# Mutating a minibinder against a glyoxalase-family protein

The starting design was a 65-residue minibinder modelled against a glyoxalase/bleomycin resistance protein/dioxygenase from Gammaproteobacteria. Its first strand lay alongside an exposed target strand, joined by backbone hydrogen bonds, while its first helix rested on nearby side chains. All structures and binding changes described here came from computation, and none was measured.

Target sequence: MQFNHFNLEVPADQLDKVKQFYQQVFGWREGDRPAFSRPGYWLYEGDLPILHLVQHRGGQTAAGNGALNHLAFRTSQLAAFRNTLDKLNIPYRQVILADAGISQLFFHDPTGLKLEVNGPAL

Starting binder: GYIMIVIEGNVPPNADIEEAKKELMEMFLEKIGQRPDIDEYELEYPIYELPNGILRLELRVRRKQ

Modelled complex:
């Protein structure tokens, strides 16, 4: 069993902002998407459409994430990722777990979804 | 003791420093799962000034002895 993608439903006026955030922060690229009835994007990491963005049908943003607290991604290039957050002026918190030899970077996407990127301790 | 955990973040120069310290403490408490053993730790809150007037706030955690 392997992780395939996550799906975000966002208001129409936020679709491009959310797409640009994931393009700039994670380097994911817009690619082919089936012709669905709702506007949206698929963003790819390599050949994997890891993020599906779709226009929310309602007039209001969806409340909360249920039991989901955050999503976490691992990178071997944590220093370069931190530099990207700094260059984009994205607020983040860093946790250094010295005994584990790991650093974690916590931040939020434009919808308020909590994200973590971790790797070898900086 | 050695530093076992460092939690840090950048804040703008007009940020509420005490509220930011509370956030760092909450993150630490989540890592250790409880508050009653805080007396086993030495806690420091250094503040560094970065370029552009941004402040780096840290919580450094050591075990006593």
């Amino acid at each position: 069993m392997q992780f395939n993608h996550f799906n975000l439903e966002v208001p129409a006026d936020q679709l491009d902002k959310v797409k640009q955030f994931y393009q700039q922060v994670f380097g994911w690229r817009e690619g082919d998407r089936p012709a669905f009835s709702r506007p949206g994007y698929w963003l790819y990491e390599g050949d994997l459409p890891i993020l599906h963005l779709v226009q929310h049908r309602g007039g209001q943003t969806a409340a909360g994430n249920g039991a989901l607290n955050h999503l976490a991604f691992r990178t071997s290039q944590l220093a370069a990722f931190r530099n990207t957050l700094d260059k984009l002026n994205i607020p983040y918190r860093q946790v250094i777990l010295a005994d584990a030899g790991i650093s974690q970077l916590f931040f939020h996407d434009p919808t308020g979804l909590k994200l973590e990127v971790n790797g070898p301790a900086l | 003791g050695y530093i076992m955990i460092v939690i840090e973040g950048n804040v703008p120069p007009n940020a509420d420093i005490e509220e930011a310290k509370k956030e760092l403490m909450e993150m630490f408490l989540e890592k250790i799962g409880q508050r009653p053993d805080i007396d086993e730790y030495e806690l420091e809150y250094p503040i560094y000034e970065l370029p552009n007037g941004i402040l780096r706030l840290e919580l450094r955690v050591r075990r006593k002895q």

Binder Met4, Val6 and Glu8 paired with target Ala98, Ile96 and Gln94, respectively. Between them, binder Ile5 and Ile7 leaned on target Leu97 and Val95, and the helix contributed Glu23, Met27 and Lys31. Every mutation below is in the binder, whose numbering ends at 65, so any higher number belongs to the target.

## Glu23Asp/Met27Glu

On the helix, Glu23 formed a salt bridge with target Arg93, and Met27 lay against Arg93 and Phe106. This design was predicted to bind worse than the start. It had no reliable binding mode. Aspartate may have been too short for the bridge, or glutamate too polar beside an aromatic ring.

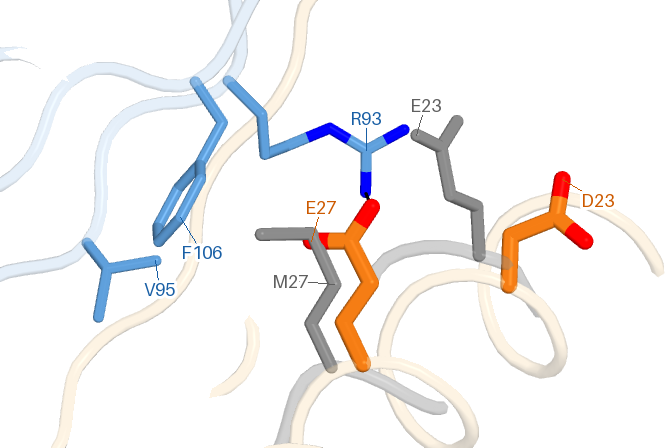
Met27Glu and Glu23Asp with target Arg93, Val95 and Phe106, showing old side chains in gray, new ones in orange and target residues in blue. Only one of the repeated predictions is pictured each time, with dashes for its possible hydrogen bonds; the text goes by what most predictions agree on, which may be fewer bonds.

## Ile3Lys/Gly9Tyr

Both strand positions had only glancing contacts, Ile3 with target Ala98 and Gly9 with Tyr92 and Arg93. Predicted binding was far worse, and the complex could not be modelled with confidence. Tyrosine might have crowded a spot that previously held no side chain, though the lysine could also have been responsible.

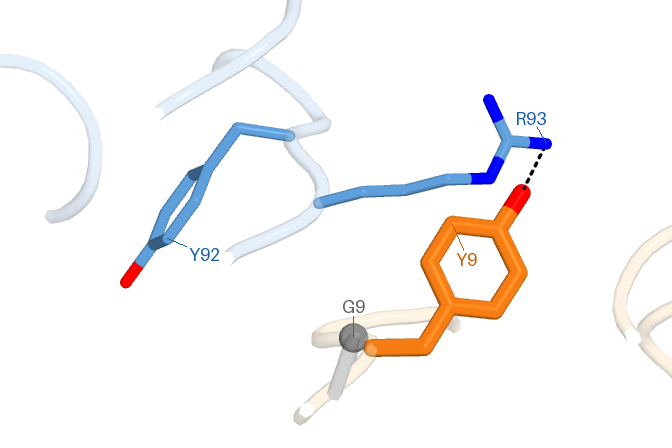
Gly9Tyr beside target Tyr92 and Arg93.

## Glu8Ala/Ala20Val

Besides pairing through its backbone, Glu8 rested against target Gln94 and made a further hydrogen bond to it. Ala20, on the helix, had no lasting target contact. The pair was predicted to bind better and became the best design so far.

Ala8 kept only the backbone bond, Val20 grazed Arg93, and binder Arg56 came near the like-charged target Arg82. These contacts don't explain the gain, but they suggest the glutamate side chain was dispensable.

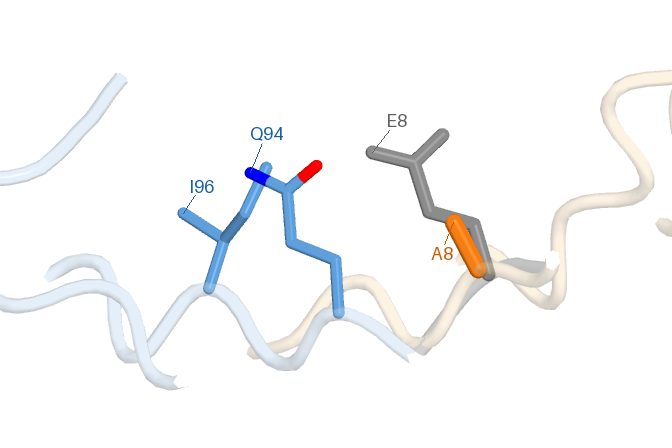
Glu8Ala with target Gln94 and Ile96.

## Val11Ile/Met27Leu

Val11 sat in a loop without a steady partner, while Met27 leaned on target Arg93. Against the best design so far, this one was predicted to bind worse. Leu27 still met Arg93, and Ile11 found no partner. Binder Ile5 even added contact with Val95, and Asn10 with Ile90 and Pro91, so the contacts leave the decline unexplained.

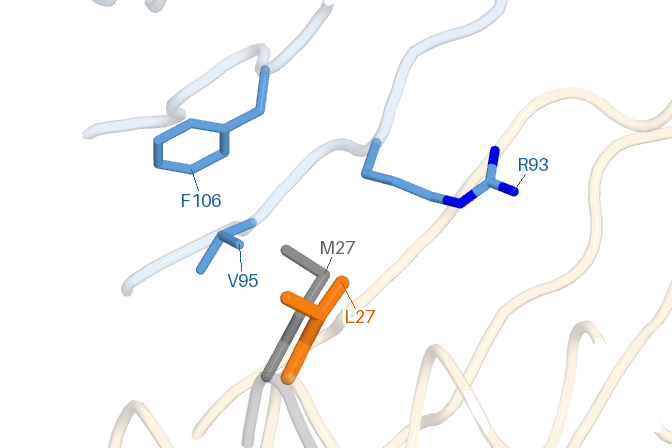
Met27Leu near target Arg93, Val95 and Phe106.

## Val6Ile/Asn10Lys

Val6 met target Ile96 through both backbone and side chain, whereas Asn10 only skimmed Asp86, Tyr92 and Arg93. Binding was predicted to be better, and both mutations joined Ala8 and Val20 in the best design so far.

Ile6 preserved valine's contacts, as well as the beta-branching that suits a strand. Lys10 formed a salt bridge with Asp86 and a backbone hydrogen bond to Arg93, and binder Arg56 no longer sat close to Arg82. More favorable electrostatics may have helped, although neither mutation was tested alone.

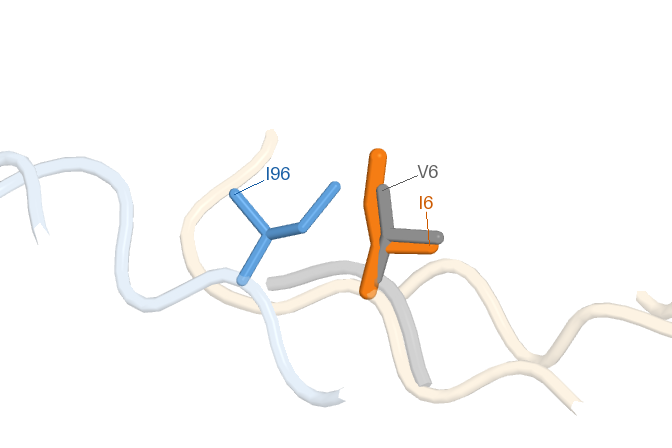
Val6Ile next to target Ile96.

## Ile6Met/Glu23Tyr

Ile6 paired with and covered target Ile96, and Glu23 lay along Arg93 in a salt bridge. The resulting design was predicted to bind far worse.

Tyr23 still touched and hydrogen-bonded to Arg93, but offered no opposite charge. The strand also slipped by one residue: binder Ile3 took over Ala98, Ile5 paired with Ile96, and Met6 moved onto Val95. Losing a branched side chain may have loosened the original register, meaning the alignment of the two strands.

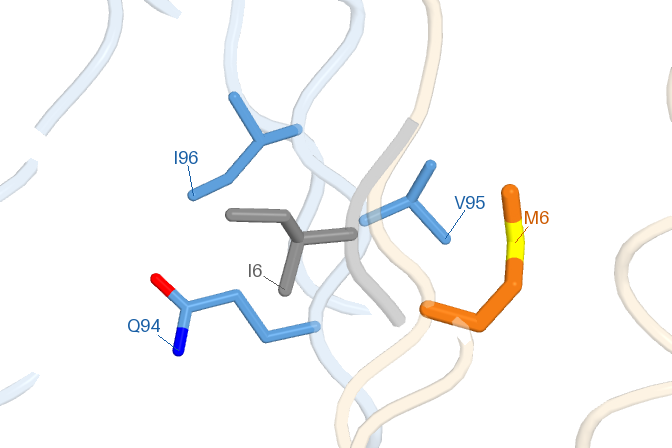
Ile6Met with target Gln94, Val95 and Ile96.

## Ile3Val/Lys31Asp

Ile3 brushed target Ala98, while helix residue Lys31 lay across Val95 and hydrogen-bonded to Gln104. Far worse binding was predicted, with no dependable placement of the binder. The aspartate seems the likelier cause, since it replaced a long, partly hydrophobic side chain with a short, charged one beside Val95.

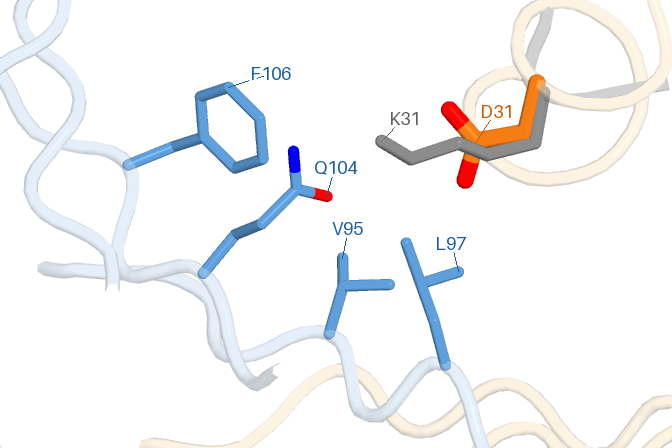
Lys31Asp overlaid on the earlier design's pose, with target Val95, Leu97, Gln104 and Phe106.

## Ala8Glu/Lys10Asn

These mutations restored the starting residues where Ala8 paired with target Gln94 and Lys10 engaged Asp86 and Arg93. This design was predicted to bind far worse than the best so far. Its pose was uncertain, although the start had accommodated both residues. The result supports keeping Ala8 and Lys10 together, without showing which mattered more.

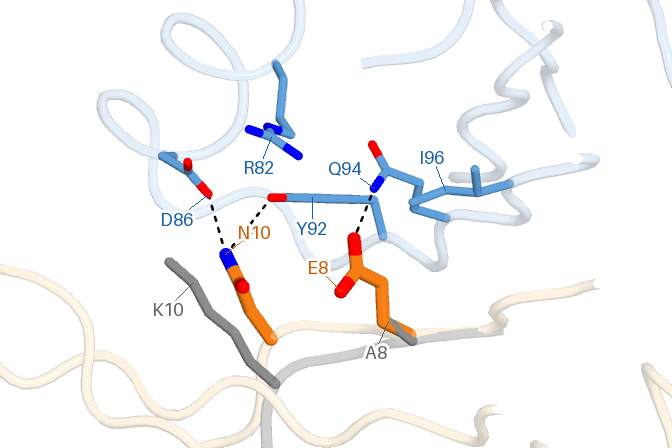
Ala8Glu and Lys10Asn with target Arg82, Asp86, Tyr92, Gln94 and Ile96.

## Ala8Pro/Leu24Met

Ala8 supplied a backbone hydrogen bond to target Gln94, and Leu24 on the helix lightly touched Arg93. Together the mutations were predicted to make binding far worse. Pro8 lost the bond and only grazed Tyr92 and Arg93, Met24 had no steady partner, and the strand slipped so that Ile3 paired with Ala98. Proline lacks a backbone NH, which probably disrupted the pairing.

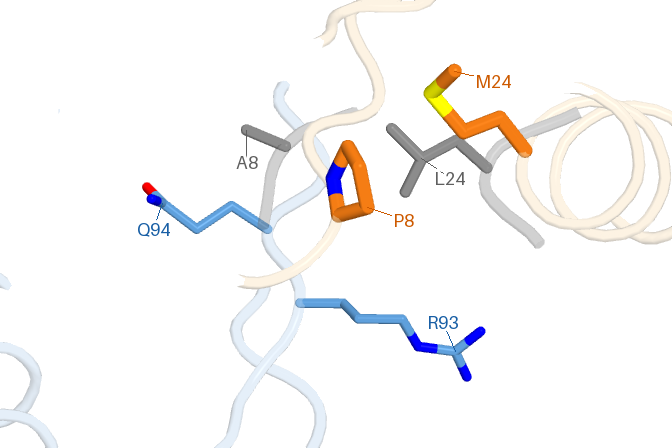
Ala8Pro and Leu24Met near target Arg93 and Gln94.

## Ile6Lys/Glu23Ile

Here the old residues provided the pairing and hydrophobic contact with target Ile96, and the salt bridge to Arg93. The prediction was for far worse binding. No convincing complex emerged. A charge now stood where Ile96 had met a hydrophobe, and a hydrophobe where Arg93 had met a charge, so either mismatch could have contributed.

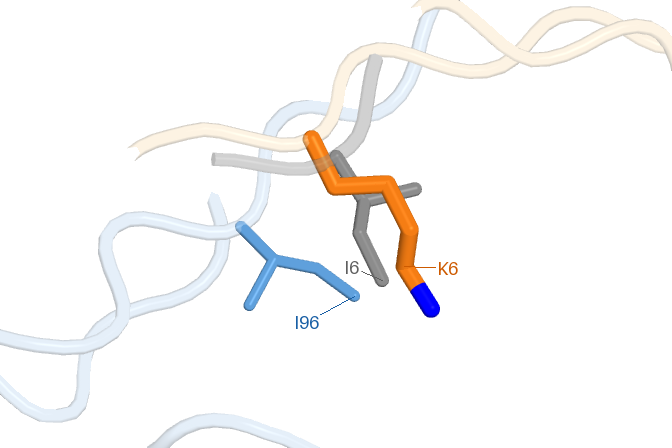
Ile6Lys beside target Ile96.

## Met4Trp/Ile6Leu

Met4 paired with target Ala98, and Ile6 both paired with and leaned on Ile96. This design was predicted to bind far worse. Yet Trp4 and Leu6 retained those same interactions, so the contacts offer no explanation. Tryptophan's bulk or leucine's weaker preference for strands might have played a part.

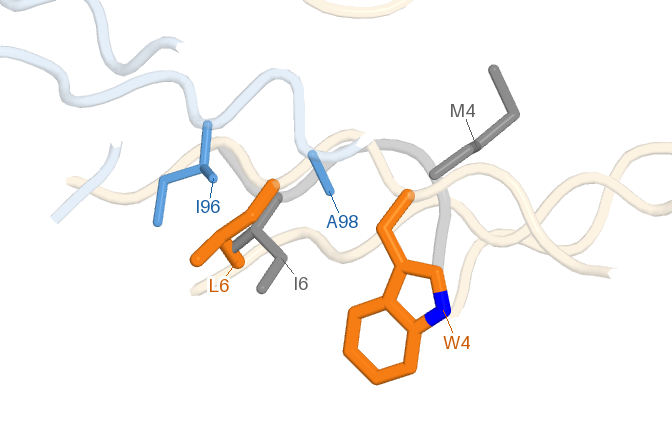
Met4Trp and Ile6Leu with target Ile96 and Ala98.

## Ile6Pro/Lys31Asn

Ile6 sat opposite target Ile96 in the middle of the paired strand, and Lys31 spanned Val95 and Gln104. Predicted binding came out far worse, and the binder's position was left unresolved. Proline cannot donate a backbone hydrogen bond, and the short, polar asparagine was probably a poor cover for Val95.

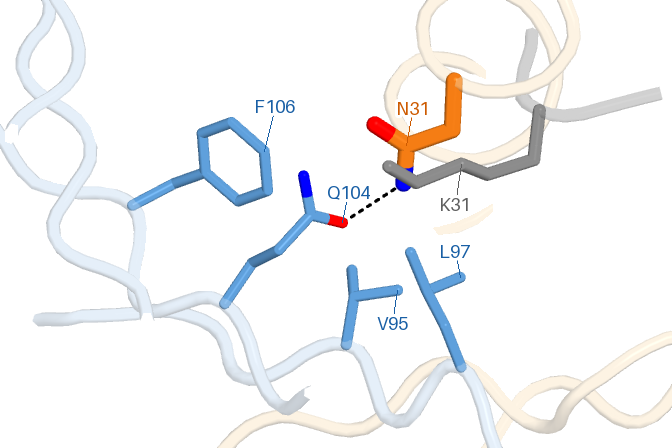
Lys31Asn near target Val95, Leu97, Gln104 and Phe106.

## Leu24Tyr/Lys31Met

On the helix, Leu24 just reached target Arg93, while Lys31 contacted Val95 and Gln104. The design was predicted to bind about as well as the best so far, which stayed in place.

Tyr24 rested more fully on Arg93, and Met31 kept the Val95 contact without the Gln104 hydrogen bond. Lysine's hydrocarbon stretch may therefore matter more than its charged tip, unless the tyrosine made up for a loss.

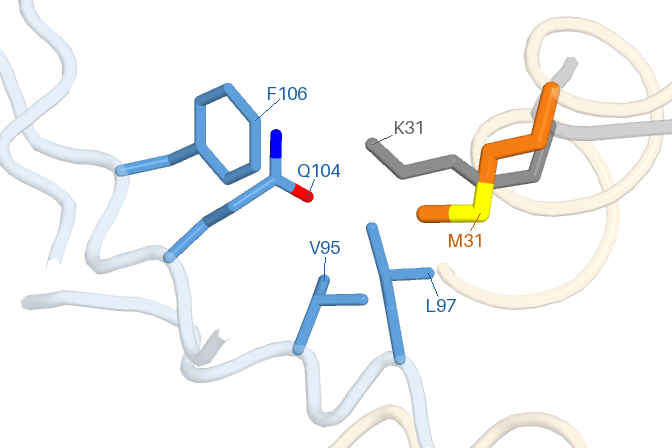
Lys31Met with target Val95, Leu97, Gln104 and Phe106.

## Ile7Leu/Leu24Met

Ile7 nestled against target Val95, and Leu24 made slight contact with Arg93. Worse binding was predicted for the pair. Met24 had no lasting contact, and the strand again slid, with Leu7 pairing with Gln94 and touching Ile96 while Ile3 took Ala98. Isoleucine's shape may help hold the register, although Met24 had also been present in an earlier slipped design.

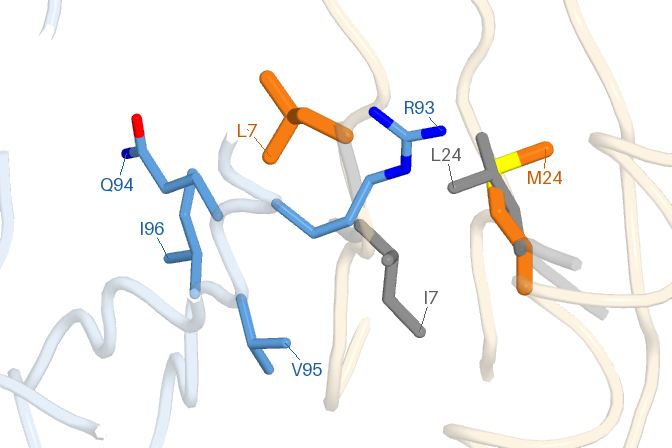
Ile7Leu and Leu24Met with target Arg93, Gln94, Val95 and Ile96.

## Lys22Arg/Phe28Met

Neither of these helix residues contacted the target consistently. The design was predicted to bind better, and both mutations were carried into the best design so far.

Arg22 and Met28 had no steady target contacts either. Elsewhere, binder loop residue Arg35 gained a salt bridge with Asp99, while Lys10 lost its bridge to Asp86. Any benefit was presumably indirect, perhaps from a small adjustment of the helix and the loop after it.

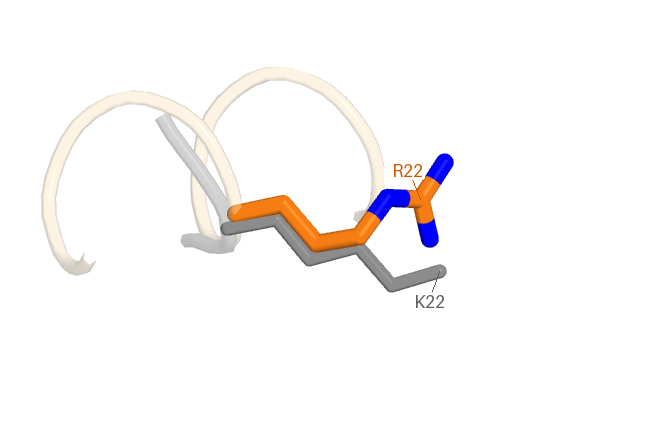
Lys22Arg, with no target residue near enough to be drawn.

## Met4Glu/Glu23Phe

Met4 held the backbone pairing with target Ala98, and Glu23 the salt bridge with Arg93. These mutations gave a design predicted to bind far worse, with no trustworthy pose. Phenylalanine could not supply the bridge, and Glu4 may have been repelled by nearby Asp99.

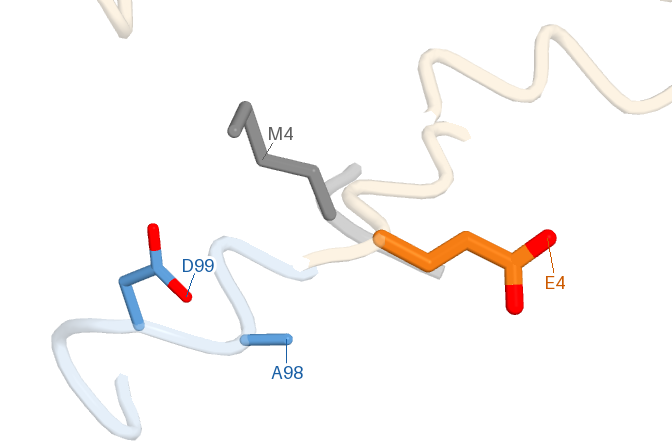
Met4Glu superimposed on the earlier design's pose, with target Ala98 and Asp99.

## Ile7Gln/Lys31Thr

Ile7 and Lys31 both lay against target Val95, with the lysine also bonding to Gln104. This combination was predicted to bind far worse. The binder shifted, Gln7 hydrogen-bonded to Gln94, and Thr31 only brushed Leu97. The original pairings of Met4 and Ile6 were lost, plausibly because two polar replacements removed the hydrophobic grip on Val95.

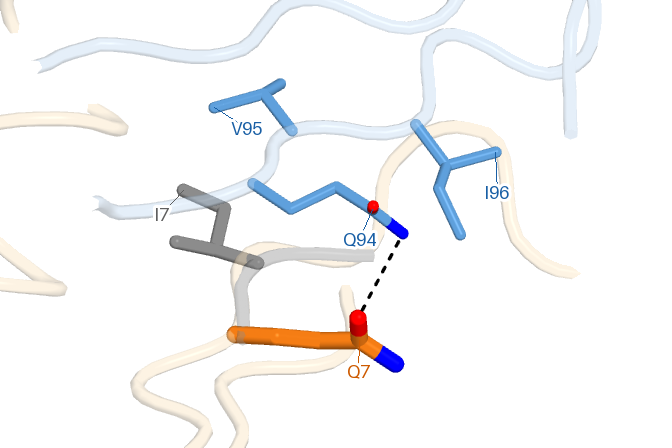
Ile7Gln with target Gln94, Val95 and Ile96.

## What the predictions favor for this target

The best design overall carried Val6Ile/Glu8Ala/Asn10Lys/Ala20Val/Lys22Arg/Phe28Met. It was predicted to bind far better than the start, with a confidently modelled interface.

Final binder: GYIMIIIAGKVPPNADIEEVKRELMEMMLEKIGQRPDIDEYELEYPIYELPNGILRLELRVRRKQ

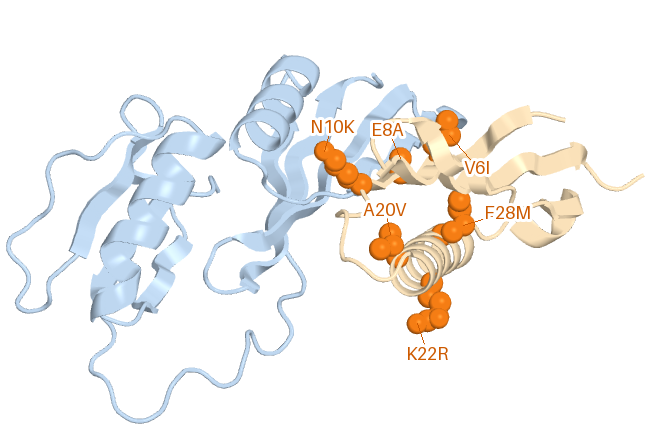
The whole final complex, with the target in pale blue, the binder in pale orange and side chains that differ from the start as orange spheres.

The predictions favor a binder strand whose positions 4, 6 and 8 pair with target Ala98, Ile96 and Gln94. Beta-branched hydrophobes suited positions 5 to 7, covering Leu97, Ile96 and Val95. Methionine at 4, a small alanine at 8 and lysine at 10, with its backbone bond to Arg93, completed the preferred strand.

On the helix, they favor glutamate at 23 for the Arg93 salt bridge, methionine at 27 against the same residue, and a long lysine or methionine at 31 over Val95. Binder Arg35 added a bridge to Asp99. Val20, Arg22 and Met28 came with predicted gains despite having little or no direct contact.

Because mutations came in pairs, the warnings are inferences. The predictions argue against proline in the paired strand, replacing Glu23, short polar residues at 31, and charged or polar residues on the strand's hydrophobic positions. Even leucine in place of Ile6 or Ile7 appeared only in designs predicted to bind worse, as did every slip of the strand out of its original register.